Student: A tryptophan, with its broad indole ring, stands out among the strands of this site on a NIPSNAP protein from Actinomycetes. The binder is a nanobody, and both chains are numbered sequentially.

Target: MKFELRTYRASDGKMPALLARFTDHTLAIFARHGMHSVGYWLREDDPSVLVYLLWHEGDPAKNWSDFKVDPDWVAARSASEVDGSLTASIEATFLDPVEALAVGDLPTK

Starting nanobody: QVQLQESGGGLVQAGGSLRLSCAASGSISRILNMGWYRQAPGKQREFVAISLGTSTIYAGSVKGRFTISRDNAKNTVYLQMNSLEPEDTAVYYCNVITLRGPYWGQGTQVTVSA

The two are predicted to dock like this:
Amino acid sequence: MKFELRTYRASDGKMPALLARFTDHTLAIFARHGMHSVGYWLREDDPSVLVYLLWHEGDPAKNWSDFKVDPDWVAARSASEVDGSLTASIEATFLDPVEALAVGDLPTK
Amino acid sequence: QVQLQESGGGLVQAGGSLRLSCAASGSISRILNMGWYRQAPGKQREFVAISLGTSTIYAGSVKGRFTISRDNAKNTVYLQMNSLEPEDTAVYYCNVITLRGPYWGQGTQVTVSA
């Protein structure tokens, strides 16, 4: 069971384009590579920072390797980044769940 | 073990509507999110919509036409599909993410005729 917390800092002024790439391209490509979206958030104190959580089916290193060469991803990244990267930095941390602290369904609001 | 059962698929004319349902049963505590994916013949499975607790996310191609909702008391997720187009023709799969892994439904066929 493999969870991955990712933190993206958008390049200056690029958060709207970054979010659009997620909704229009990245989420679908994640799903076909066993990278299942758990949640997506902007930092309240700094909305230039996107935090999201993935659940990896299988091996995360393989999933990322396959994702990075996916033709739809290559095209989406190239098209969205003709004027530079949408991200200034990316951090990733793998997490193990603590079953004893697991809760039921996520809150609806 | 979680079991998922989709329903509500069928044949509809372009411009029409369908409502898909997916009920989760079995050992279904600790659901993190529920969603819908689809696969057209000869294509890869693609994302449609996901309910992430307090928020919803849609693929760009369905935004404004499709609405996802959940009934947490029944462990059921719905997809209301309006203004259907022939390009929406696919097998629609329910997906549930738990701490123990993803679960997929068997799929329900949606066919939109011109």

Where does the nanobody sit?

Tutor: It has no reliable pose at the outset. Every structure and binding effect we discuss is a prediction, and none comes from measurement.

Student: The first candidate changes Ile57 to Met and Tyr58 to Thr in the nanobody's CDR2. What happens?

Tutor: Predicted affinity is about the same. A pose does emerge, with Met57 against the target's Leu27 and Tyr40, and Thr58 grazing its Thr23. That brings no clear benefit, so the starting design remains the running best.

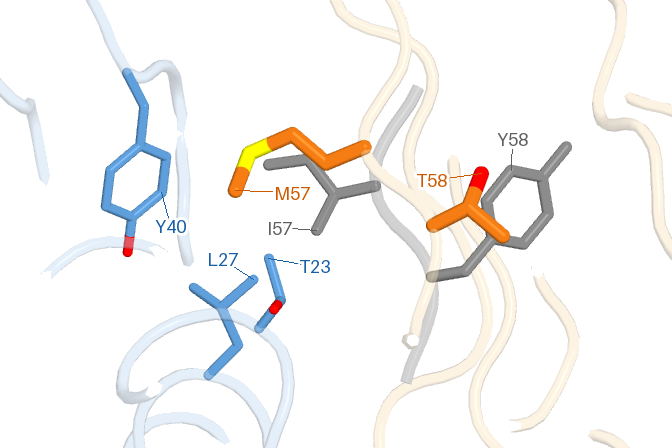
Ile57 to Met and Tyr58 to Thr near the target's Thr23, Leu27 and Tyr40, with old side chains gray, new ones orange and target residues blue. Only one of the repeated predictions is pictured each time, with dashes for its possible hydrogen bonds; only those that persist from model to model count as bonds in the text.

Student: What about Ile57 to Lys, with Gly101 to Tyr in CDR3?

Tutor: Computed binding goes down, and both are dropped. Neither design settles into a dependable pose, so contacts cannot explain the difference.

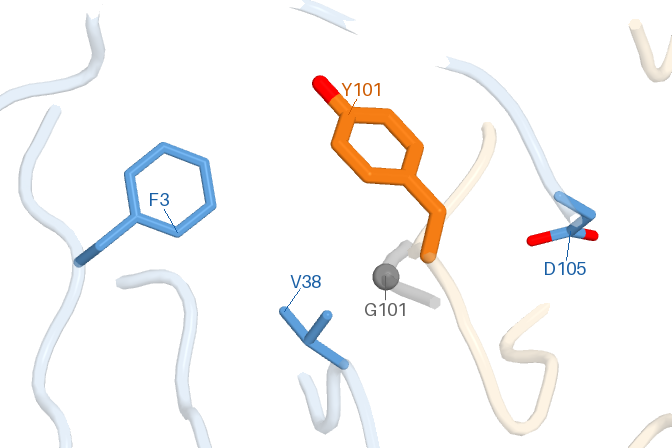
Gly101 to Tyr, with the old binder laid onto the new pose, near the target's Phe3, Val38 and Asp105.

Student: And Leu52 to Phe in CDR2, with Arg100 to Tyr in CDR3?

Tutor: This candidate is expected to be a much stronger binder and becomes the running best. It has a defined pose, in which Phe52 lies against the target's Gly39, Tyr40 and Trp41, and Tyr100 against its Glu99. Glycine has no side chain, so it plausibly leaves room for a flat ring to rest on the strand. The two substitutions arrive together, though, and neither can take the credit alone.

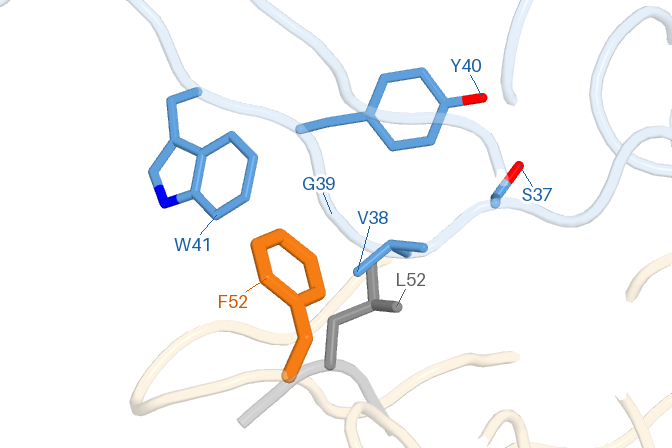
Leu52 to Phe beside the target's strand from Ser37 to Trp41.

Student: With those in place, what does Asn33 to Ser do in CDR1?

Tutor: Computed binding goes up, and Ser33 is carried forward. Asn33 hydrogen-bonds to the backbone of the target's Ser37 and Val38. Serine keeps only the bond to Ser37, while still touching Val38. Meanwhile, the nanobody's Ile50, Ile97 and Trp104 gain contact with the target's Ser37, Trp55 and Ala31, respectively. The smaller side chain may let the surfaces close together, repaying the lost bond.

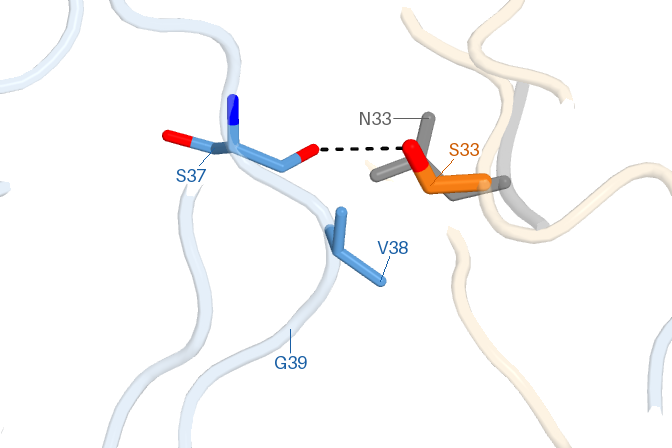
Asn33 to Ser beside the target's Ser37, Val38 and Gly39.

Student: How does Ala59 to Ser fare, together with Pro102 to Gln?

Tutor: Predicted affinity is far lower, and the pose becomes uncertain. In the running best, Ala59 of CDR2 only brushes the target's Thr23 and Asp24, whereas Pro102 of CDR3 nestles against its His36, Trp55 and Glu57. Losing that compact ring seems the likelier cause, though this pair cannot establish it.

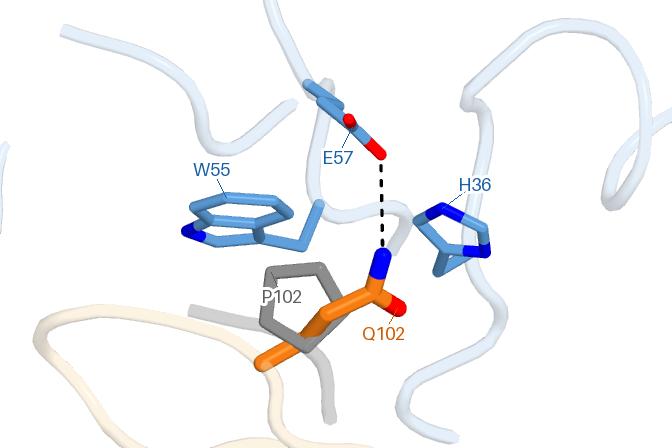
Pro102 to Gln near the target's His36, Trp55 and Glu57.

Student: Suppose the only substitution is Thr98 to Val, in CDR3.

Tutor: Computed binding goes down sharply, so threonine stays. Both residues make only glancing contact with the target's Trp55, and the nanobody's Arg30 even gains packing on the target's Val103. The contacts do not explain the loss. Valine has a methyl where threonine has a hydroxyl, so perhaps that hydroxyl helps organize the loop.

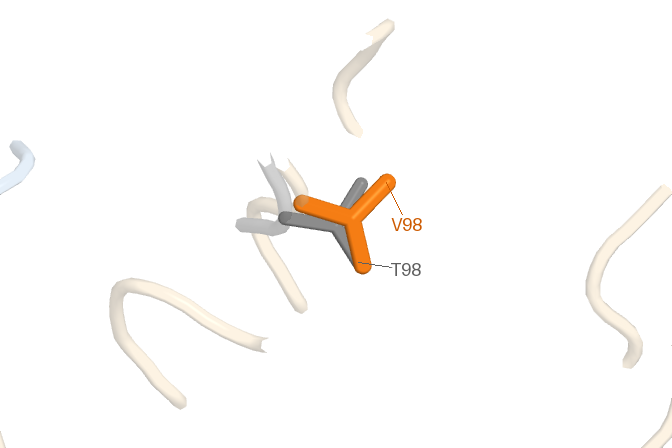
Thr98 to Val, with no target residue close enough to be drawn.

Student: What about its neighbor, Ile97 to His?

Tutor: That is expected to be a far weaker binder, with no trustworthy pose, and it is set aside. Ile97 presses against the target's His36 and Trp55. A branched hydrocarbon probably fills the space beside those rings better than a flat, polar imidazole that needs hydrogen-bond partners.

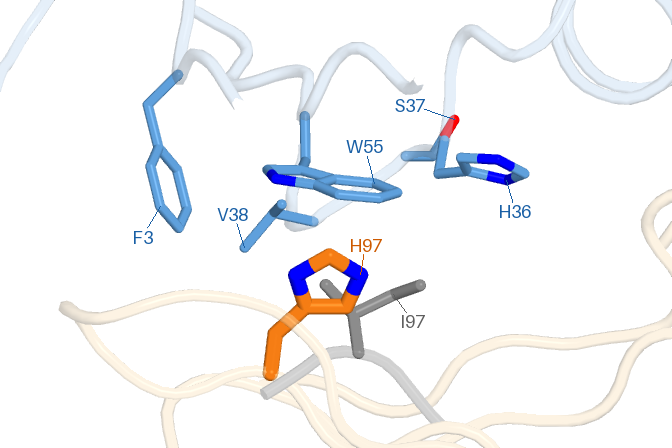
Ile97 to His among the target's Phe3, His36, Ser37, Val38 and Trp55.

Student: In CDR1, what comes of Leu32 to Tyr?

Tutor: Predicted affinity is lower, so Leu32 remains. Leucine sits on the target's Phe3 and Val38. Tyrosine keeps both contacts and also reaches the target's Gly104, but touching more does not mean fitting better. This hydrophobic patch may suit leucine's shape more than a long, rigid ring.

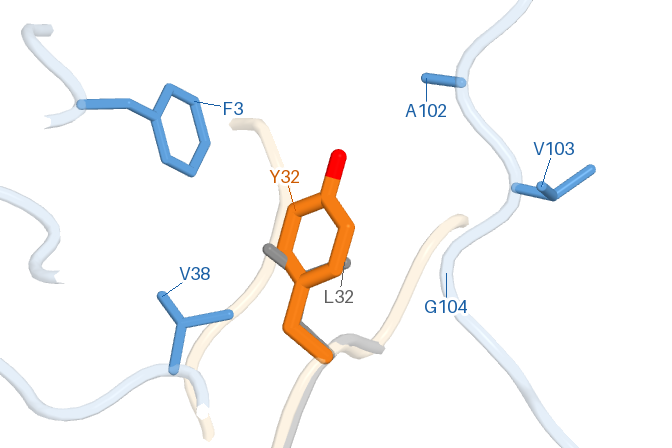
Leu32 to Tyr near the target's Phe3, Val38, Ala102, Val103 and Gly104.

Student: Take Thr54 to Glu and Ile57 to Leu, both in CDR2.

Tutor: Computed binding goes up, and the pair joins the running best. Position 54 has no persistent target contact before or after, and Leu57 rests on the target's Tyr40 just as isoleucine does. Leucine's different branching might fit that ring better, or glutamate might act indirectly, but the contacts do not tell us which.

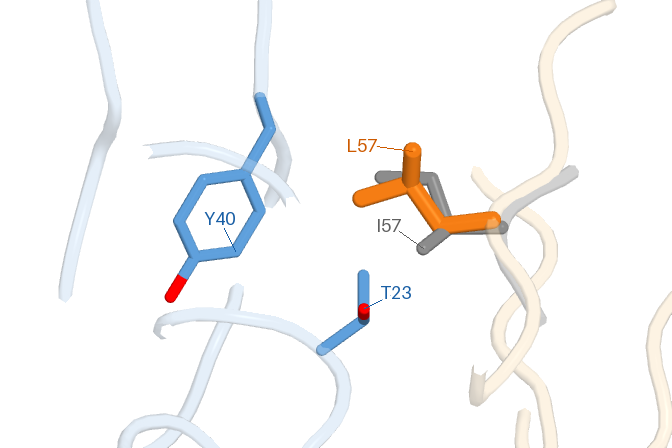
Ile57 to Leu near the target's Thr23 and Tyr40.

Student: What is the effect of Arg30 to Ser in CDR1?

Tutor: Predicted affinity is essentially unchanged, and the running best keeps arginine. Arg30 skims the target's Glu99 and Val103, while serine makes no lasting contact. The nanobody's Leu99 also loses its touch on the target's Glu99. These peripheral contacts appear to contribute little.

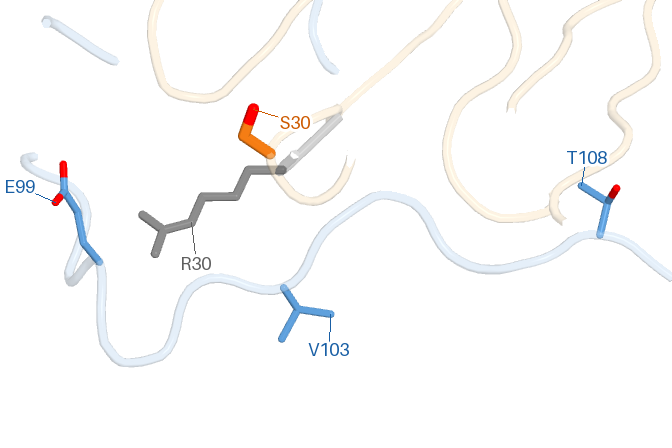
Arg30 to Ser near the target's Glu99, Val103 and Thr108.

Student: And Phe52 to Arg, combined with Pro102 to Ile?

Tutor: Computed binding goes down a long way, the pose is no longer reliable, and neither is kept. Two patches are disturbed at once: Phe52's on the target's Gly39, Tyr40 and Trp41, and Pro102's on its His36, Trp55 and Glu57. Flexible, charged arginine seems a poor stand-in for a phenyl ring, and isoleucine lacks proline's backbone constraint. Either could be responsible.

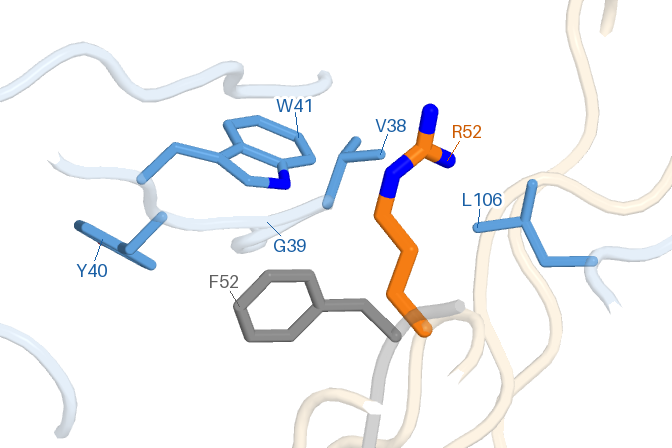
Phe52 to Arg near the target's Val38, Gly39, Tyr40, Trp41 and Leu106.

Student: How about Leu57 to Lys with Tyr58 to Asn?

Tutor: Expect a much weaker binder, so both are discarded. Leu57's packing on the target's Tyr40 disappears, and lysine merely grazes the target's Thr23, as position 58 does with either residue. A new hydrogen bond from the nanobody's Gln44 to the target's Arg32 does not compensate. Both candidates with Lys57 suggest that this spot prefers a hydrophobic side chain, although each carries a second substitution.

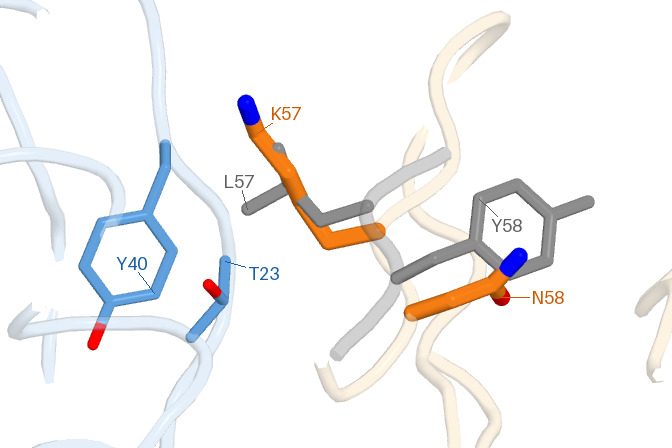
Leu57 to Lys and Tyr58 to Asn near the target's Thr23 and Tyr40.

Student: In CDR3, what do Gly101 to Glu and Pro102 to Ser give?

Tutor: They give a far lower predicted affinity and are not retained. Ser102 still meets the target's His36 and Trp55 but loses proline's contact with Glu57. Position 101 hardly touches the target's Trp55 either way. Glycine allows unusual backbone angles and proline restricts them, so replacing both may unsettle the loop's turn.

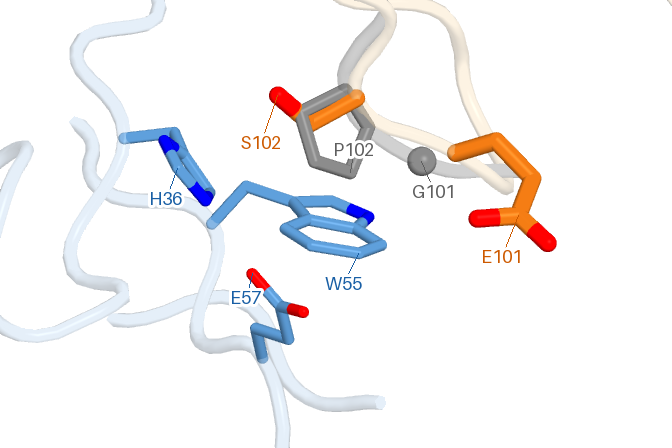
Gly101 to Glu and Pro102 to Ser near the target's His36, Trp55 and Glu57.

Student: What if Tyr100 goes to Thr and Gly101 to Val?

Tutor: Computed binding goes down steeply, leaving the running best as it is. Tyr100 lies against the target's Met1 and Glu99 and hydrogen-bonds to that glutamate. The shorter threonine loses all of this and, like Val101, only brushes the target's Trp55. The whole pose shifts. The nanobody gains contacts through Ile50, Leu57 and Gly60, but loses Ser33's hydrogen bond and the packing of Tyr37 on the target's Ala28 and Phe47 on its Thr23. Tyrosine's reach probably matters, though the glycine substitution may contribute.

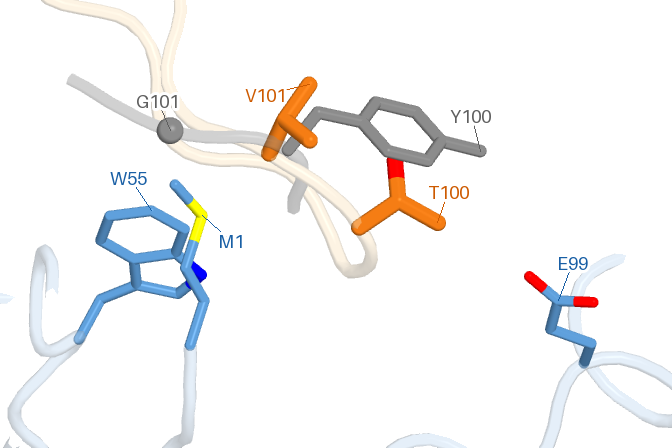
Tyr100 to Thr and Gly101 to Val near the target's Met1, Trp55 and Glu99.

Student: What happens with the nanobody's Leu99 to Tyr, by itself?

Tutor: Predicted affinity is much lower, and leucine stays. Leu99 fits among the target's Met1, Phe3, Pro97, Glu99 and Ala102, while its backbone hydrogen-bonds to the target's Trp55. Tyrosine holds only Pro97 and Ala102, and the bond is gone. Elsewhere, the nanobody's Tyr37, Phe47 and Pro102 lose contacts, while Leu57 gains one with the target's Leu27. The ring seems too bulky for this pocket.

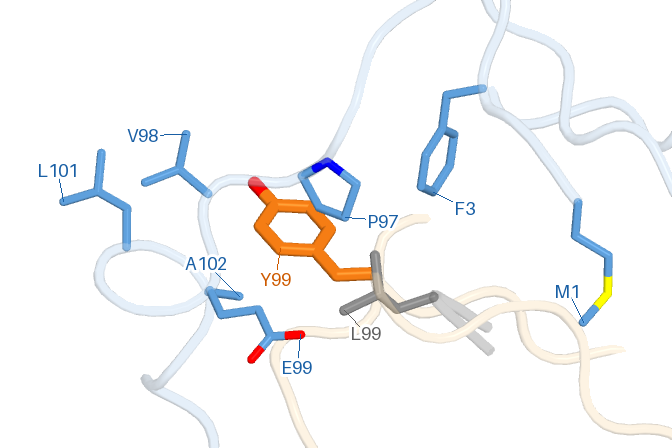
Leu99 to Tyr near the target's Met1, Phe3, Pro97, Val98, Glu99, Leu101 and Ala102.

Student: And Leu99 to Ile, along with Gly101 to Phe?

Tutor: This is expected to be a weaker binder and is not adopted, though the loss is less severe. Ile99 preserves the backbone bond to the target's Trp55 and the packing on its Phe3, Pro97 and Ala102, but misses Met1 and Glu99. Phe101, like glycine, scarcely meets Trp55, and the nanobody's Arg30 picks up the target's Ala102. Isoleucine may fill the pocket less completely, but its effect cannot be separated from phenylalanine's.

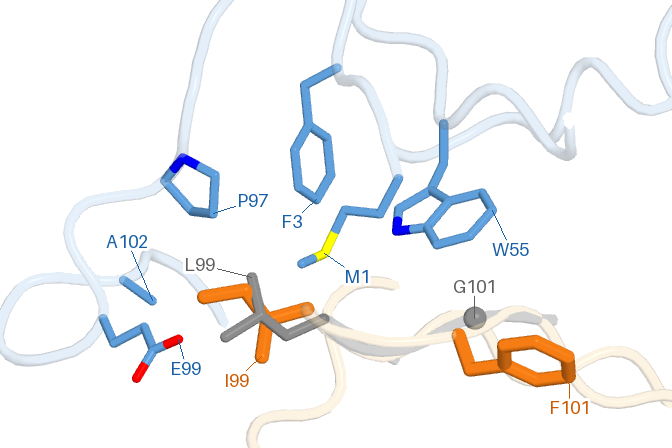
Leu99 to Ile and Gly101 to Phe near the target's Met1, Phe3, Trp55, Pro97, Glu99 and Ala102.

Student: How does Leu32 to Tyr do when paired with Thr98 to Ile?

Tutor: Computed binding goes down heavily, and both are left behind. Tyr32 contacts the target's Phe3 and Val38 as leucine does, and Ile98 skims its Trp55 as threonine does, so the contacts reveal little. The result does agree with the earlier single substitutions, where tyrosine at 32 and loss of the hydroxyl at 98 each lower predicted affinity.

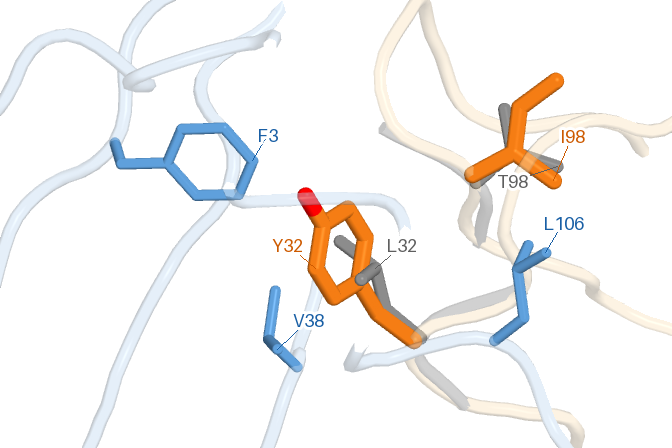
Leu32 to Tyr and Thr98 to Ile, with the target's Phe3, Val38 and Leu106.

Student: What about Leu32 to Thr with Tyr58 to Phe?

Tutor: Predicted affinity is far lower, so the running best stands. Thr32 keeps the target's Val38 but no longer reaches its Phe3. Phe58 grazes the target's Thr23 much as tyrosine does, and the nanobody's Gln44 gains a hydrogen bond to the target's Arg32. Threonine may be too short and polar for the patch, although the missing hydroxyl at 58 could also matter.

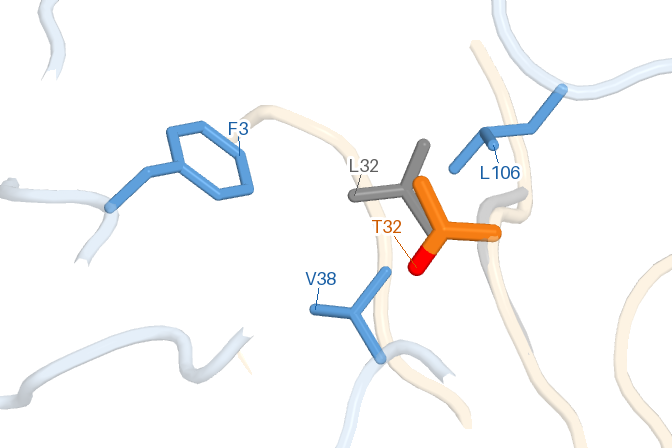
Leu32 to Thr near the target's Phe3, Val38 and Leu106.

Student: And Arg30 to Leu with Pro102 to Ser?

Tutor: That candidate is expected to be a much weaker binder and is not taken forward. Leu30 packs against the target's Val103 and Gly104, improving on arginine's light touch. Ser102 hydrogen-bonds to the target's His36 and still contacts it and Trp55, but loses Glu57, while the nanobody's Tyr37 leaves the target's Ala28. Every candidate replacing Pro102 has far lower predicted affinity, which points to proline, though it is never changed alone.

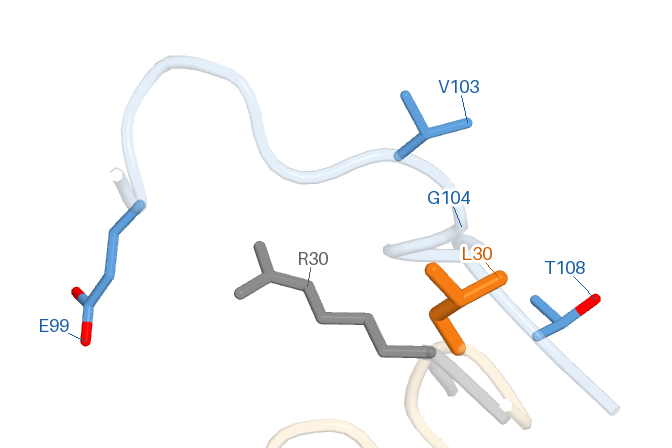
Arg30 to Leu near the target's Glu99, Val103, Gly104 and Thr108.

Student: Which design is best overall?

Tutor: The one combining Asn33 to Ser, Leu52 to Phe, Thr54 to Glu, Ile57 to Leu and Arg100 to Tyr. Its predicted affinity is far higher than the starting nanobody's, and its interface is modelled with confidence.

Final nanobody: QVQLQESGGGLVQAGGSLRLSCAASGSISRILSMGWYRQAPGKQREFVAISFGESTLYAGSVKGRFTISRDNAKNTVYLQMNSLEPEDTAVYYCNVITLYGPYWGQGTQVTVSA

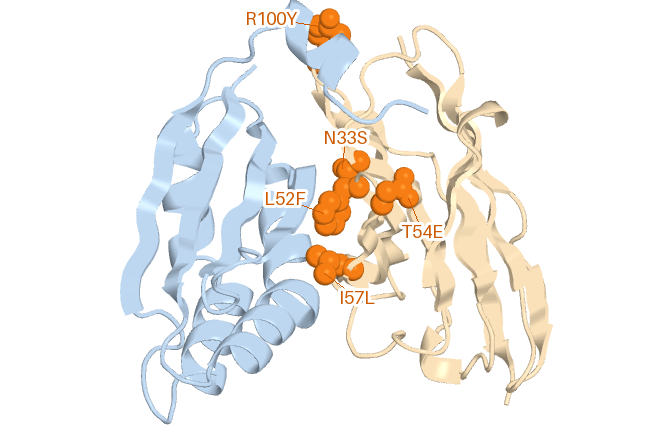
The whole final complex, with the target pale blue, the binder pale orange and the side chains that differ from the start as orange spheres.

Student: So what does this target want from a binder?

Tutor: The predictions favor closely fitted hydrophobic side chains with a few well-placed hydrogen bonds. In CDR3, that means Ile97 and Pro102 against the target's His36 and Trp55, Leu99 in the pocket by its Phe3 and Pro97, and Tyr100 reaching its Met1 and Glu99. Thr98 and possibly Gly101 seem to support the loop despite making little contact.

Along the target's strand from Ser37 to Trp41, they favor a mid-sized aliphatic Leu32, a small polar Ser33, an aromatic Phe52 and a hydrophobic Leu57, with the evidence for the last two coming from paired substitutions. The nanobody's framework residues Tyr37, Gln44, Phe47, Gly60 and Trp104 meet the target's helical surface, but their preferences are untested.

The predictions argue against tyrosine at nanobody position 32 or 99, histidine at 97 and a purely hydrophobic side chain at 98. More tentatively, they discourage positive charge at 52 or 57 and replacing Pro102. An added contact or hydrogen bond is a poor reason to give up a side chain that already fits.